Design review of a minibinder against ribosome-binding factor A

The starting design was a 69-residue minibinder with two helices and three strands, set against ribosome-binding factor A from an unclassified Parcubacteria group bacterium. All structures and binding outcomes here were computed, not measured.

Target sequence: MSNVPSYLSFEPTAQPSHRKERVAHAVKEALVTILQKESVLESAAMMTITKVVVSDDYQWADMWVSVYPFSHTDEVIEELQSQIMFLQKELNKKVPMRHTPKLRFHADTTSHDKEAASKKIAELIEGDESA

Starting binder sequence: DDEYEAVLAALYAEGAKYLERHRPKYLGLDIDPDEKGMRFRLSIDGDVEEFTAKDAIDGYRKVKRKLSQ

Computed backbone of the complex, before any changes:
């Protein structure tokens, strides 16, 4: 029985770029599940894993994390790093690869630059009660 | 792509209000486009809400409703 997630199994012979993308998706799915269940952060912040990039040799999975409020970004990244051994162990259980990529966390600051746009969207959705 | 970023930022503002009121240990939001629409996953202290929204605005409304409680 295959231990590879279903979306990794639909390519009979994965090209390197497609395989890396599928491994990245599997790592993201597993890590999101782990974070959701384990409640590993102490910071008063909201986080999103916005991007995962797996290196060519599959040694590394670079995780890009958007954090709000932005001022808490360093705290969240540090907390993730402080839990890295636990997260890696849980990841290895959920993604049974011969050599599961090692996690690295990076701050994604692009959503910080969209504050004005977020106010406009909230106003449009909620109607005219907000200026 | 711009719509995704703007909805995420708007939901972050709503999440900030929730954090001030409730002080959860974990608040996470993940939005992934897929063939059926946009998949939203909201996690609050291990309580997970997952659904596929028709578009970003529909997803925003549903998540905001959860965060407003």
């Amino acid at each position: 029985m295959s231990n590879v997630p279903s979306y990794l199994s639909f390519e009979p012979t994965a090209q390197p770029s497609h395989r890396k993308e599928r491994v990245a998706h599997a790592v993201k799915e597993a890590l999101v599940t782990i974070l959701q269940k384990e409640s590993v952060l102490e910071s008063a912040a909201m986080m999103t894993i916005t991007k995962v990039v797996v290196s060519d040799d599959y040694q590394w999975a670079d995780m890009w994390v958007s954090v709000y409020p932005f001022s808490h970004t360093d705290e969240v990244i540090e907390e993730l790093q402080s839990q890295i051994m636990f997260l890696q162990k849980e990841l290895n259980k959920k993604v049974p690869m011969r050599h599961t990529p090692k996690l690295r966390f990076h701050a994604d600051t692009t959503s910080h630059d969209k504050e004005a746009a977020s106010k406009k969207i909230a106003e449009l959705i909620e109607g005219d009660e907000s200026a | 792509d711009d719509e995704y970023e703007a909805v995420l930022a708007a939901l972050y503002a709503e999440g900030a209000k929730y954090l001030e009121r409730h002080r959860p240990k974990y608040l996470g939001l993940d939005i992934d486009p897929d063939e059926k629409g946009m998949r939203f996953r909201l996690s609050i202290d291990g309580d997970v809400e997952e659904f596929t929204a028709k578009d970003a605005i529909d997803g925003y409304r549903k998540v905001k409703r959860k965060l407003s409680q």

The binder's first strand paired with a target strand, Leu27 and Leu29 making backbone hydrogen bonds to target Met47. Its first helix placed Tyr12 against target Met46, Ser66 and Tyr68. On its second strand, Arg39 and Arg41 formed salt bridges with target Glu29, while its second helix rested on target Ile125. This design was the first baseline, the running best on which edits were made and against which they were judged.

In round 1, Tyr12Arg + Tyr26Val made computed binding go down. Tyr12 had hydrogen-bonded to target Thr48 and Ser66, and the loop residue Tyr26 had covered target Leu35, Leu41 and Met47. The variant could not be placed reliably, so lost aromatic packing was only a possible cause.

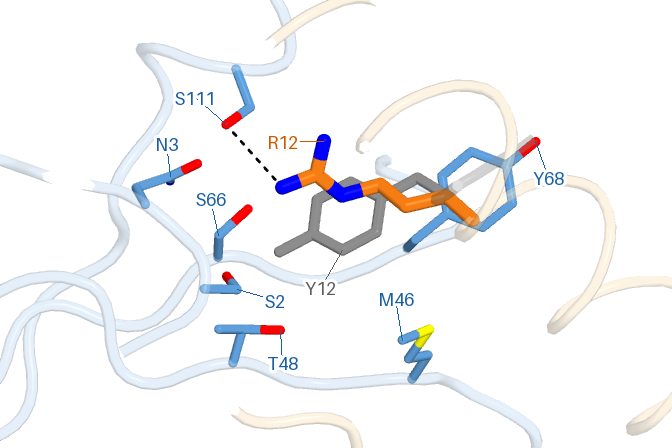
Tyr12Arg near target Met46, Thr48, Ser66 and Tyr68, with the old side chain gray, the new one orange and target residues blue. These views use one predicted model apiece and draw its polar contacts as dashes; the description keeps to bonds found in a majority of the models.

Round 2 tried Tyr4His + Asp32His, and the modelled interaction got weaker. Tyr4 on the first helix had only grazed the target, whereas Asp32 on the first strand had formed a salt bridge with target Lys28. Removing that charge may have mattered, but the new binding geometry was uncertain.

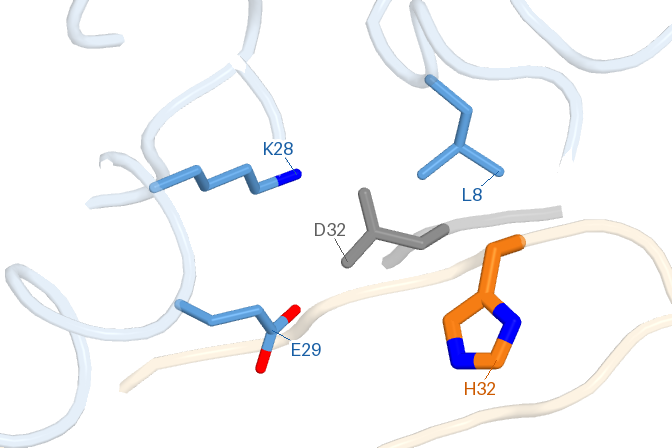
Asp32His beside target Lys28 and Glu29.

With Asp2Glu + Leu29Phe in round 3, predicted affinity decreased. Asp2 had paired with target Lys114, and Leu29 had leaned on target Met46. Both replacements were larger versions of similar chemistry, but no dependable model showed whether either fitted.

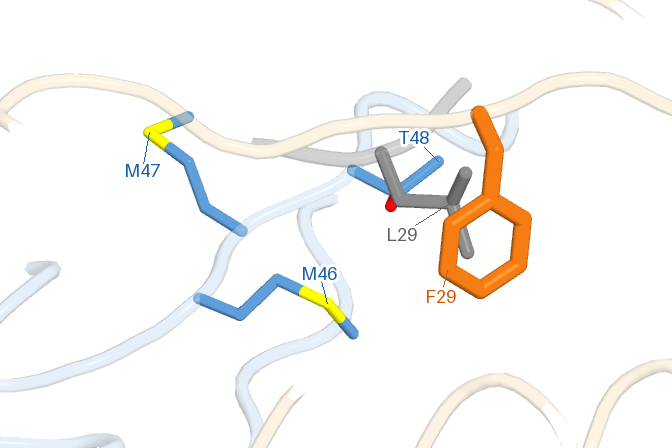
Leu29Phe alongside target Met46, Met47 and Thr48.

Round 4, Arg61Lys, left computed binding about the same. On the second helix, lysine kept the positive charge and sat more closely against target Ile125, while binder Ser43 lost its hydrogen bond to the backbone of target Gln36. The starting design remained the baseline.

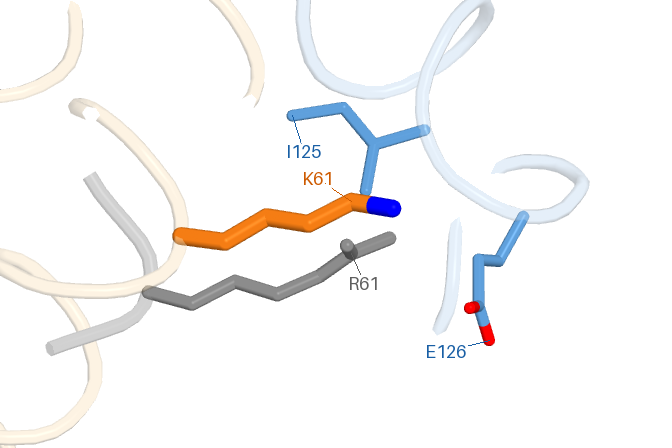
Arg61Lys near target Ile125 and Glu126.

Round 5 introduced Gly28Ile, and predicted affinity increased greatly. This first-strand glycine had only brushed target Met47. Isoleucine reached target Leu35, Leu41 and Met47, probably burying a hydrophobic patch that glycine had no side chain to cover. Binder Tyr26 gave up part of that patch, and binder Lys25 gained contact with target Glu42 and a backbone hydrogen bond with target Ser43. This became the baseline.

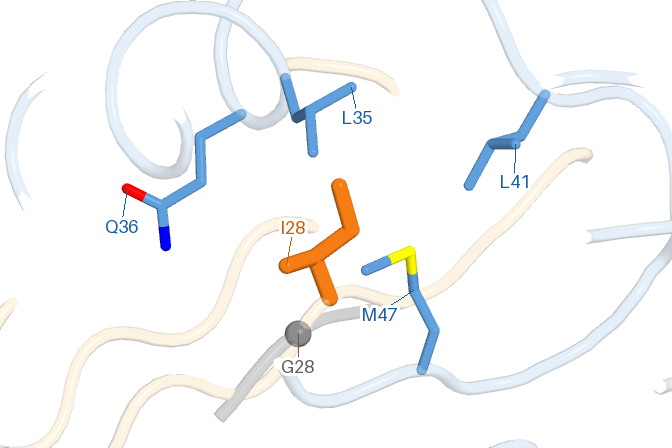
Gly28Ile among target Leu35, Gln36, Leu41 and Met47.

Ala10Leu + Ile31Val, in round 6, was expected to reduce affinity. Leu10 reached target Ala122, and Val31 kept the backbone hydrogen bond to target Lys28. However, binder Leu8 left target Thr48, and Tyr12 lost its bond to the backbone of target Ser66, suggesting that the first helix had shifted.

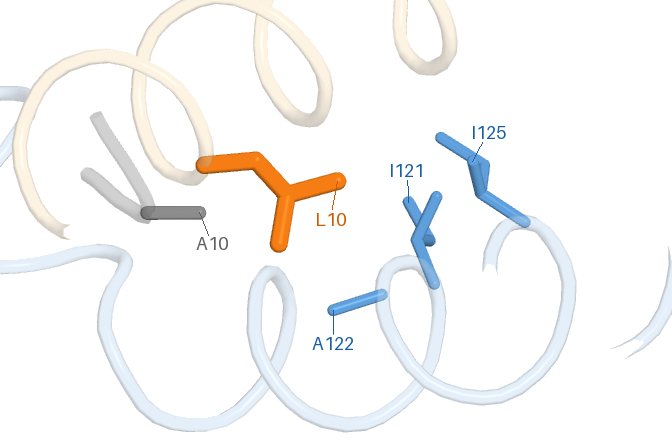
Ala10Leu near target Ile121, Ala122 and Ile125.

In round 7, Lys25Tyr + Ser43Thr made the modelled interaction much weaker. The loop at position 25 lost its packing against target Glu42 and its backbone bonds with target Ser43 and Ala44, and binder Ile28 came away from target Leu41. On the second strand, Thr43 added a hydrogen bond to target Gln36. Neither edit's share could be separated.

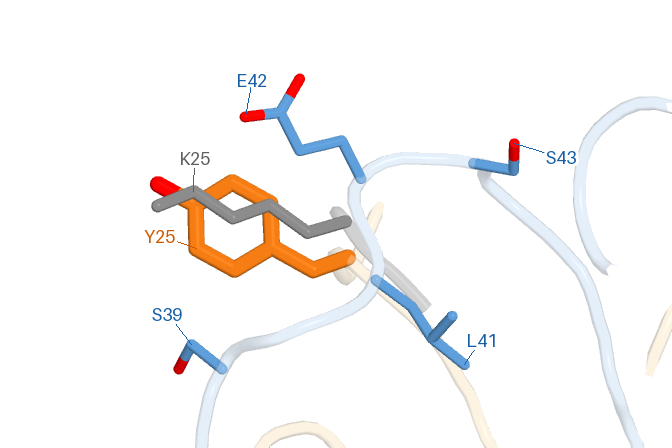
Lys25Tyr beside target Leu41, Glu42 and Ser43.

Round 8 combined Leu27Ile + Phe51Tyr, and computed binding went up. Ile27 retained the backbone bonds with target Ala45 and Met47 and the packing against target Met46, while position 51 on the third strand made no lasting contact. Binder Leu8 and Tyr12 gained contact with target His112. Beta-branched isoleucine may have suited the strand, though the edited residues' contacts did not explain the gain. Both edits entered the baseline.

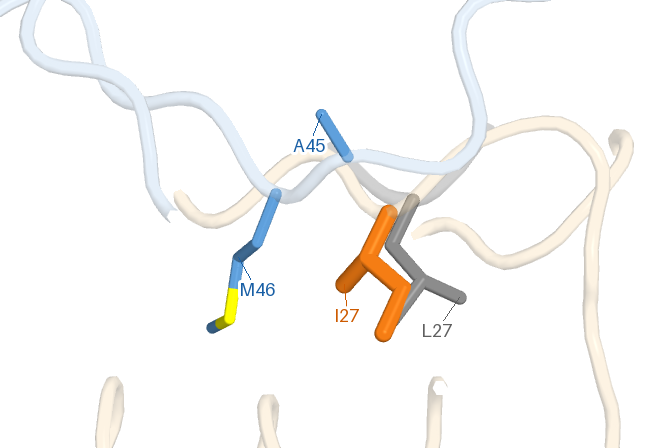
Leu27Ile next to target Ala45 and Met46.

With Ala10Phe + Asp30Phe in round 9, predicted affinity decreased sharply. Phe30 still touched target Val32 but could not keep aspartate's salt bridge with target Lys28. Phe10 met target Ser118 and Ala122 instead of Ile121, and binder Leu8 and Ala9 left target His112. Both lost charge pairing and a displaced helix were plausible causes.

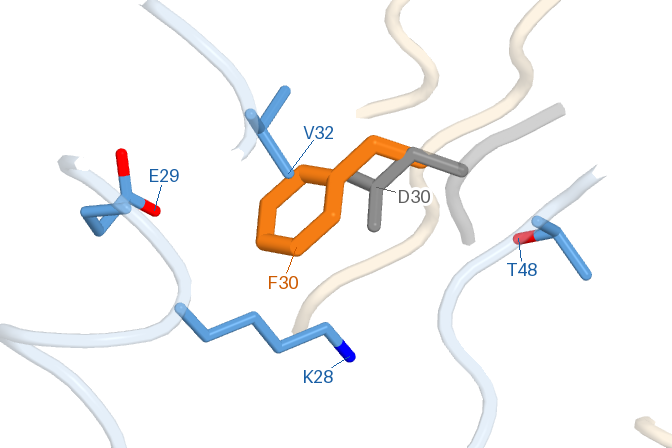
Asp30Phe near target Lys28, Glu29 and Val32.

Round 10, Ala10Phe + Ile27Phe, sent computed binding far down. Phe10 spread along the target helix from Ser118 to Ile125, yet binder Leu8, Ala9 and Tyr12 all lost target His112. Phe27 also lacked the backbone bond with target Ala45. The added bulk apparently disturbed more useful contacts than it supplied.

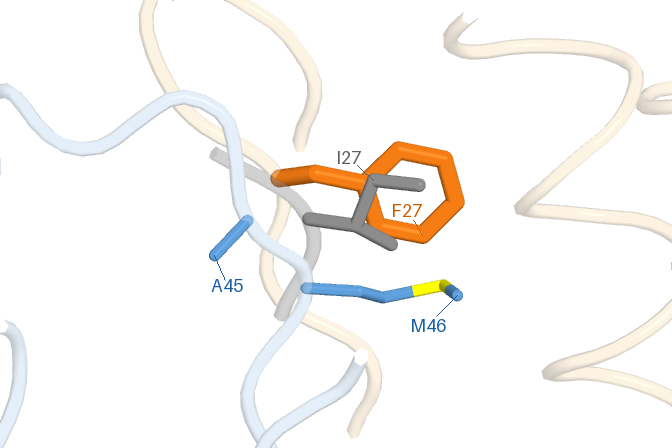
Ile27Phe beside target Ala45 and Met46.

Round 11 tried Tyr12Gln + Tyr26Asn, and the modelled interaction got stronger. Gln12 gave up target Met46, Thr48 and His112, but still touched Tyr68, still hydrogen-bonded to Ser66 and added a bond to Lys114. Asn26 stayed against target Leu41 and bonded to its backbone. The backbones of binder Ile28 and Arg41 also gained bonds to target Gln36. The smaller amides, able to donate and accept hydrogen bonds, may have matched these polar groups better. Both were carried into the baseline.

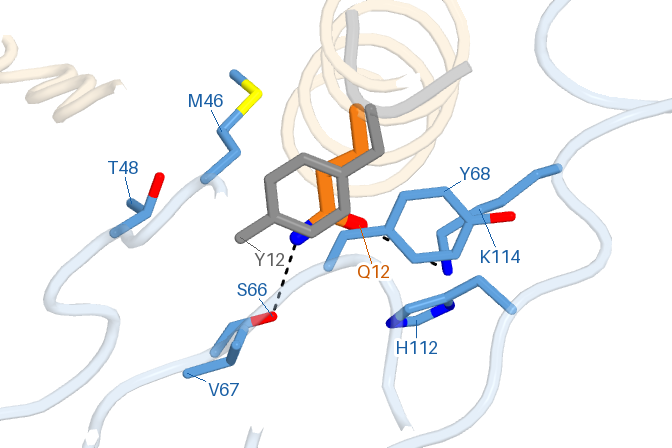
Tyr12Gln among target Met46, Ser66, Tyr68, His112 and Lys114.

Ile31Tyr + Arg41Thr, in round 12, was expected to reduce affinity. Tyr31 preserved the backbone bond to target Lys28. Thr41 bonded to target Gln36 but lost arginine's salt bridge with target Glu29, packing against Val32 and hydrogen bond to Thr33. A short, neutral side chain probably served that target helix less well.

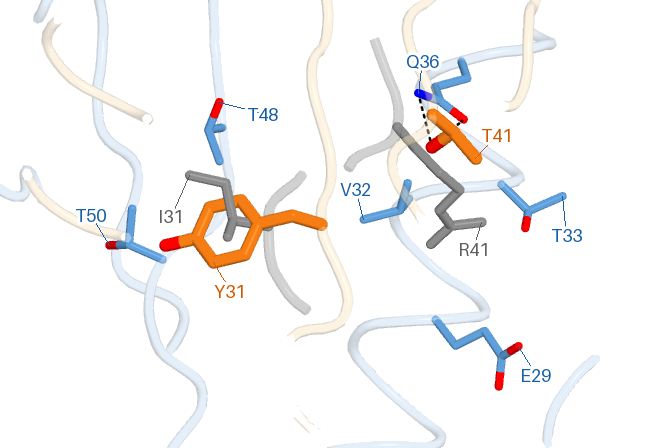
Arg41Thr and Ile31Tyr with target Glu29, Val32, Thr33, Gln36, Thr48 and Thr50.

In round 13, Lys25Ile + Leu42Ala decreased predicted affinity greatly. Ile25 held on to target Glu42 and Ala44 but lost the backbone bond with target Ser43, and binder Ile28 left target Leu41. Position 42 scarcely met the target before or after, so any effect there may have come through the binder's own fold.

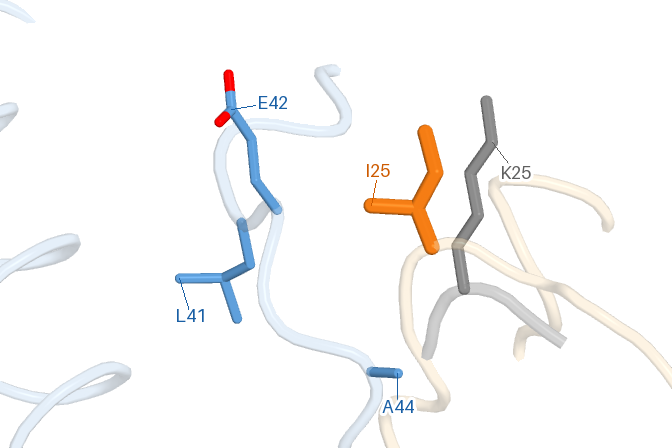
Lys25Ile near target Leu41, Glu42 and Ala44.

Round 14 paired Glu3Asn + Lys25Tyr, and computed binding was essentially unchanged, so the baseline stayed. Asn3 only skimmed target Lys120 and Leu124. Tyr25 again lost the loop contacts, suggesting that their loss alone did not explain round 7. This time binder Ile28 remained on target Leu41, though the partner edit and baseline also differed.

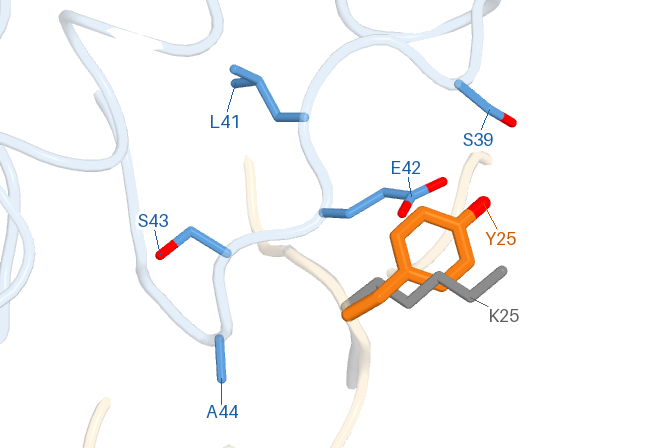
Lys25Tyr alongside target Leu41, Glu42, Ser43 and Ala44.

With Glu5His + Gln12Leu in round 15, the modelled interaction got weaker. His5 lost glutamate's contact with target His112. Leu12 lay against target Met46 and Tyr68 but could not hydrogen-bond to target Ser66 or Lys114, consistent with this site preferring some polarity alongside packing.

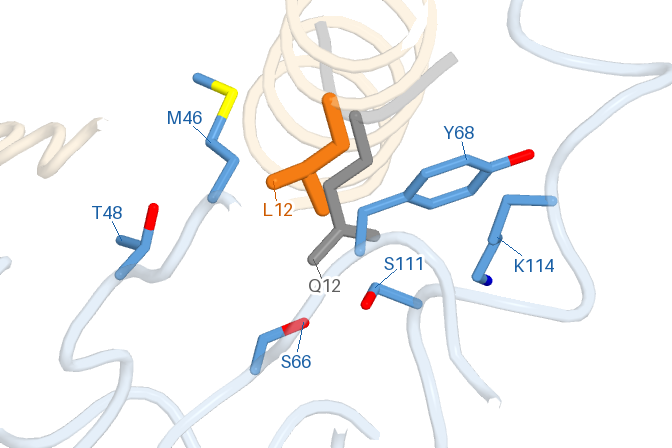
Gln12Leu among target Met46, Ser66, Tyr68 and Lys114.

Round 16, Asp30Ala + Ile31Leu, brought computed binding down. Ala30 kept target Val32 but lost the salt bridge with target Lys28, while Leu31 retained its backbone bond. Binder Asp32 took up a bridge to that lysine and lost its hydrogen bond to target His25, an exchange that apparently did not compensate.

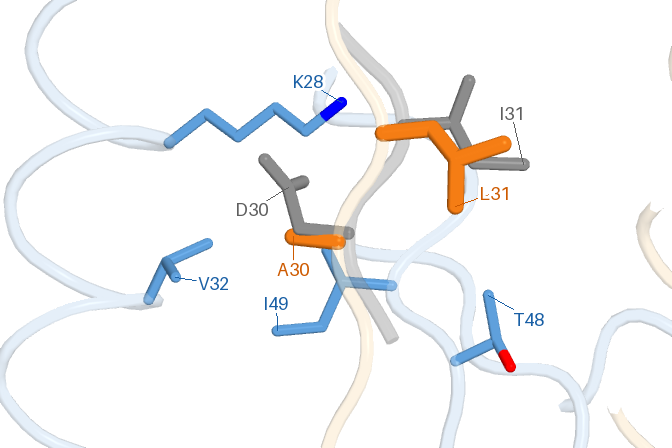
Asp30Ala and Ile31Leu near target Lys28, Val32, Thr48 and Ile49.

In round 17, Glu3Lys left predicted affinity about level and was not kept. Neither side chain made a lasting target contact, which probably explained why this first-helix position tolerated a reversed charge.

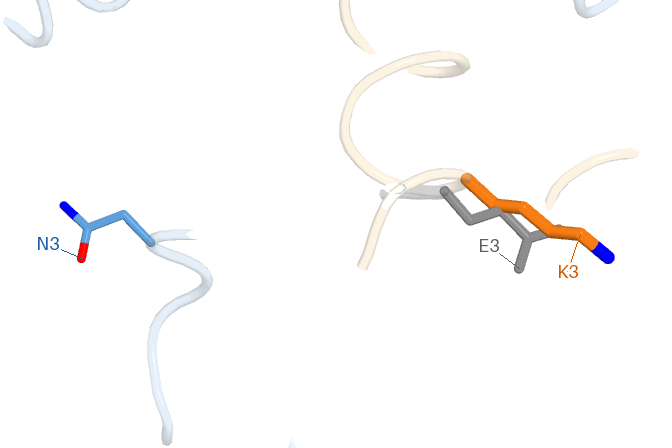
Glu3Lys with target Asn3.

Round 18 tried Lys25Phe + Asp30Trp, and the modelled interaction got much weaker. Phe25 lost the backbone bonds to the target loop. Trp30 lay against target Lys28, Val32 and Ile49 without a salt bridge. Binder Ile28 left target Leu41, and binder Leu29 and Ile31 lost backbone bonds to target Thr48 and Lys28, respectively, suggesting an unseated first strand.

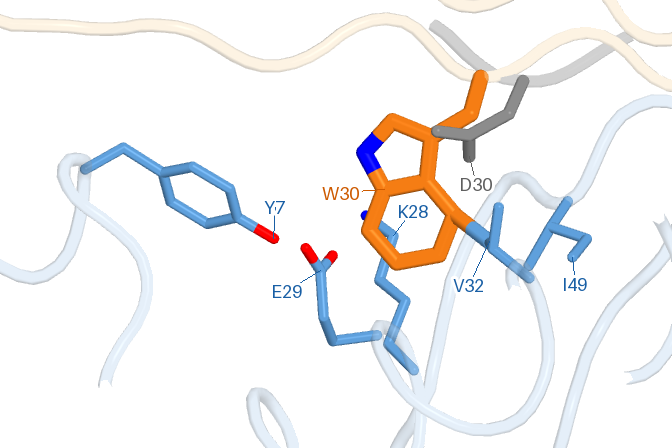
Asp30Trp among target Lys28, Glu29, Val32 and Ile49.

The best design was the baseline from round 11, carrying Tyr12Gln + Tyr26Asn + Leu27Ile + Gly28Ile + Phe51Tyr. Its predicted affinity was far higher than that of the start, and its interface was modelled with confidence.

Final binder sequence: DDEYEAVLAALQAEGAKYLERHRPKNIILDIDPDEKGMRFRLSIDGDVEEYTAKDAIDGYRKVKRKLSQ

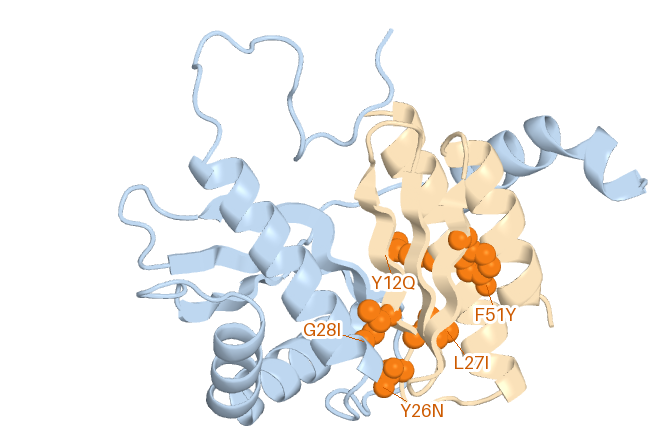
The final complex, with the target pale blue, the binder pale orange and side chains that differ from the start as orange spheres.

Overall, the predictions favored a binder strand paired through positions 27 and 29 with target Ala45 and Met47, with a hydrophobic isoleucine at 28 against target Leu35 and Leu41. That was the only gain traced to a single edit, and every later variant that lost its Leu41 contact fared much worse. They also favored amides at binder positions 12 and 26, tested together, facing target Ser66 and Lys114 and the target Leu41 backbone. Binder Ile27 and Tyr51 were likewise supported only as a pair.

Against the target's charged helix, the favored design kept acidic Asp30 opposite target Lys28 and long, basic Arg41 opposite target Glu29, while binder Tyr60 and Arg61 covered target Ile125 on another helix. The paired edits argued, less firmly, against removing the charges at binder positions 30 and 41, enlarging Ala10 or placing an aromatic ring at 27. Lysine remained the safest predicted choice at binder position 25, although tyrosine was tolerated once, and position 3 accepted either charge.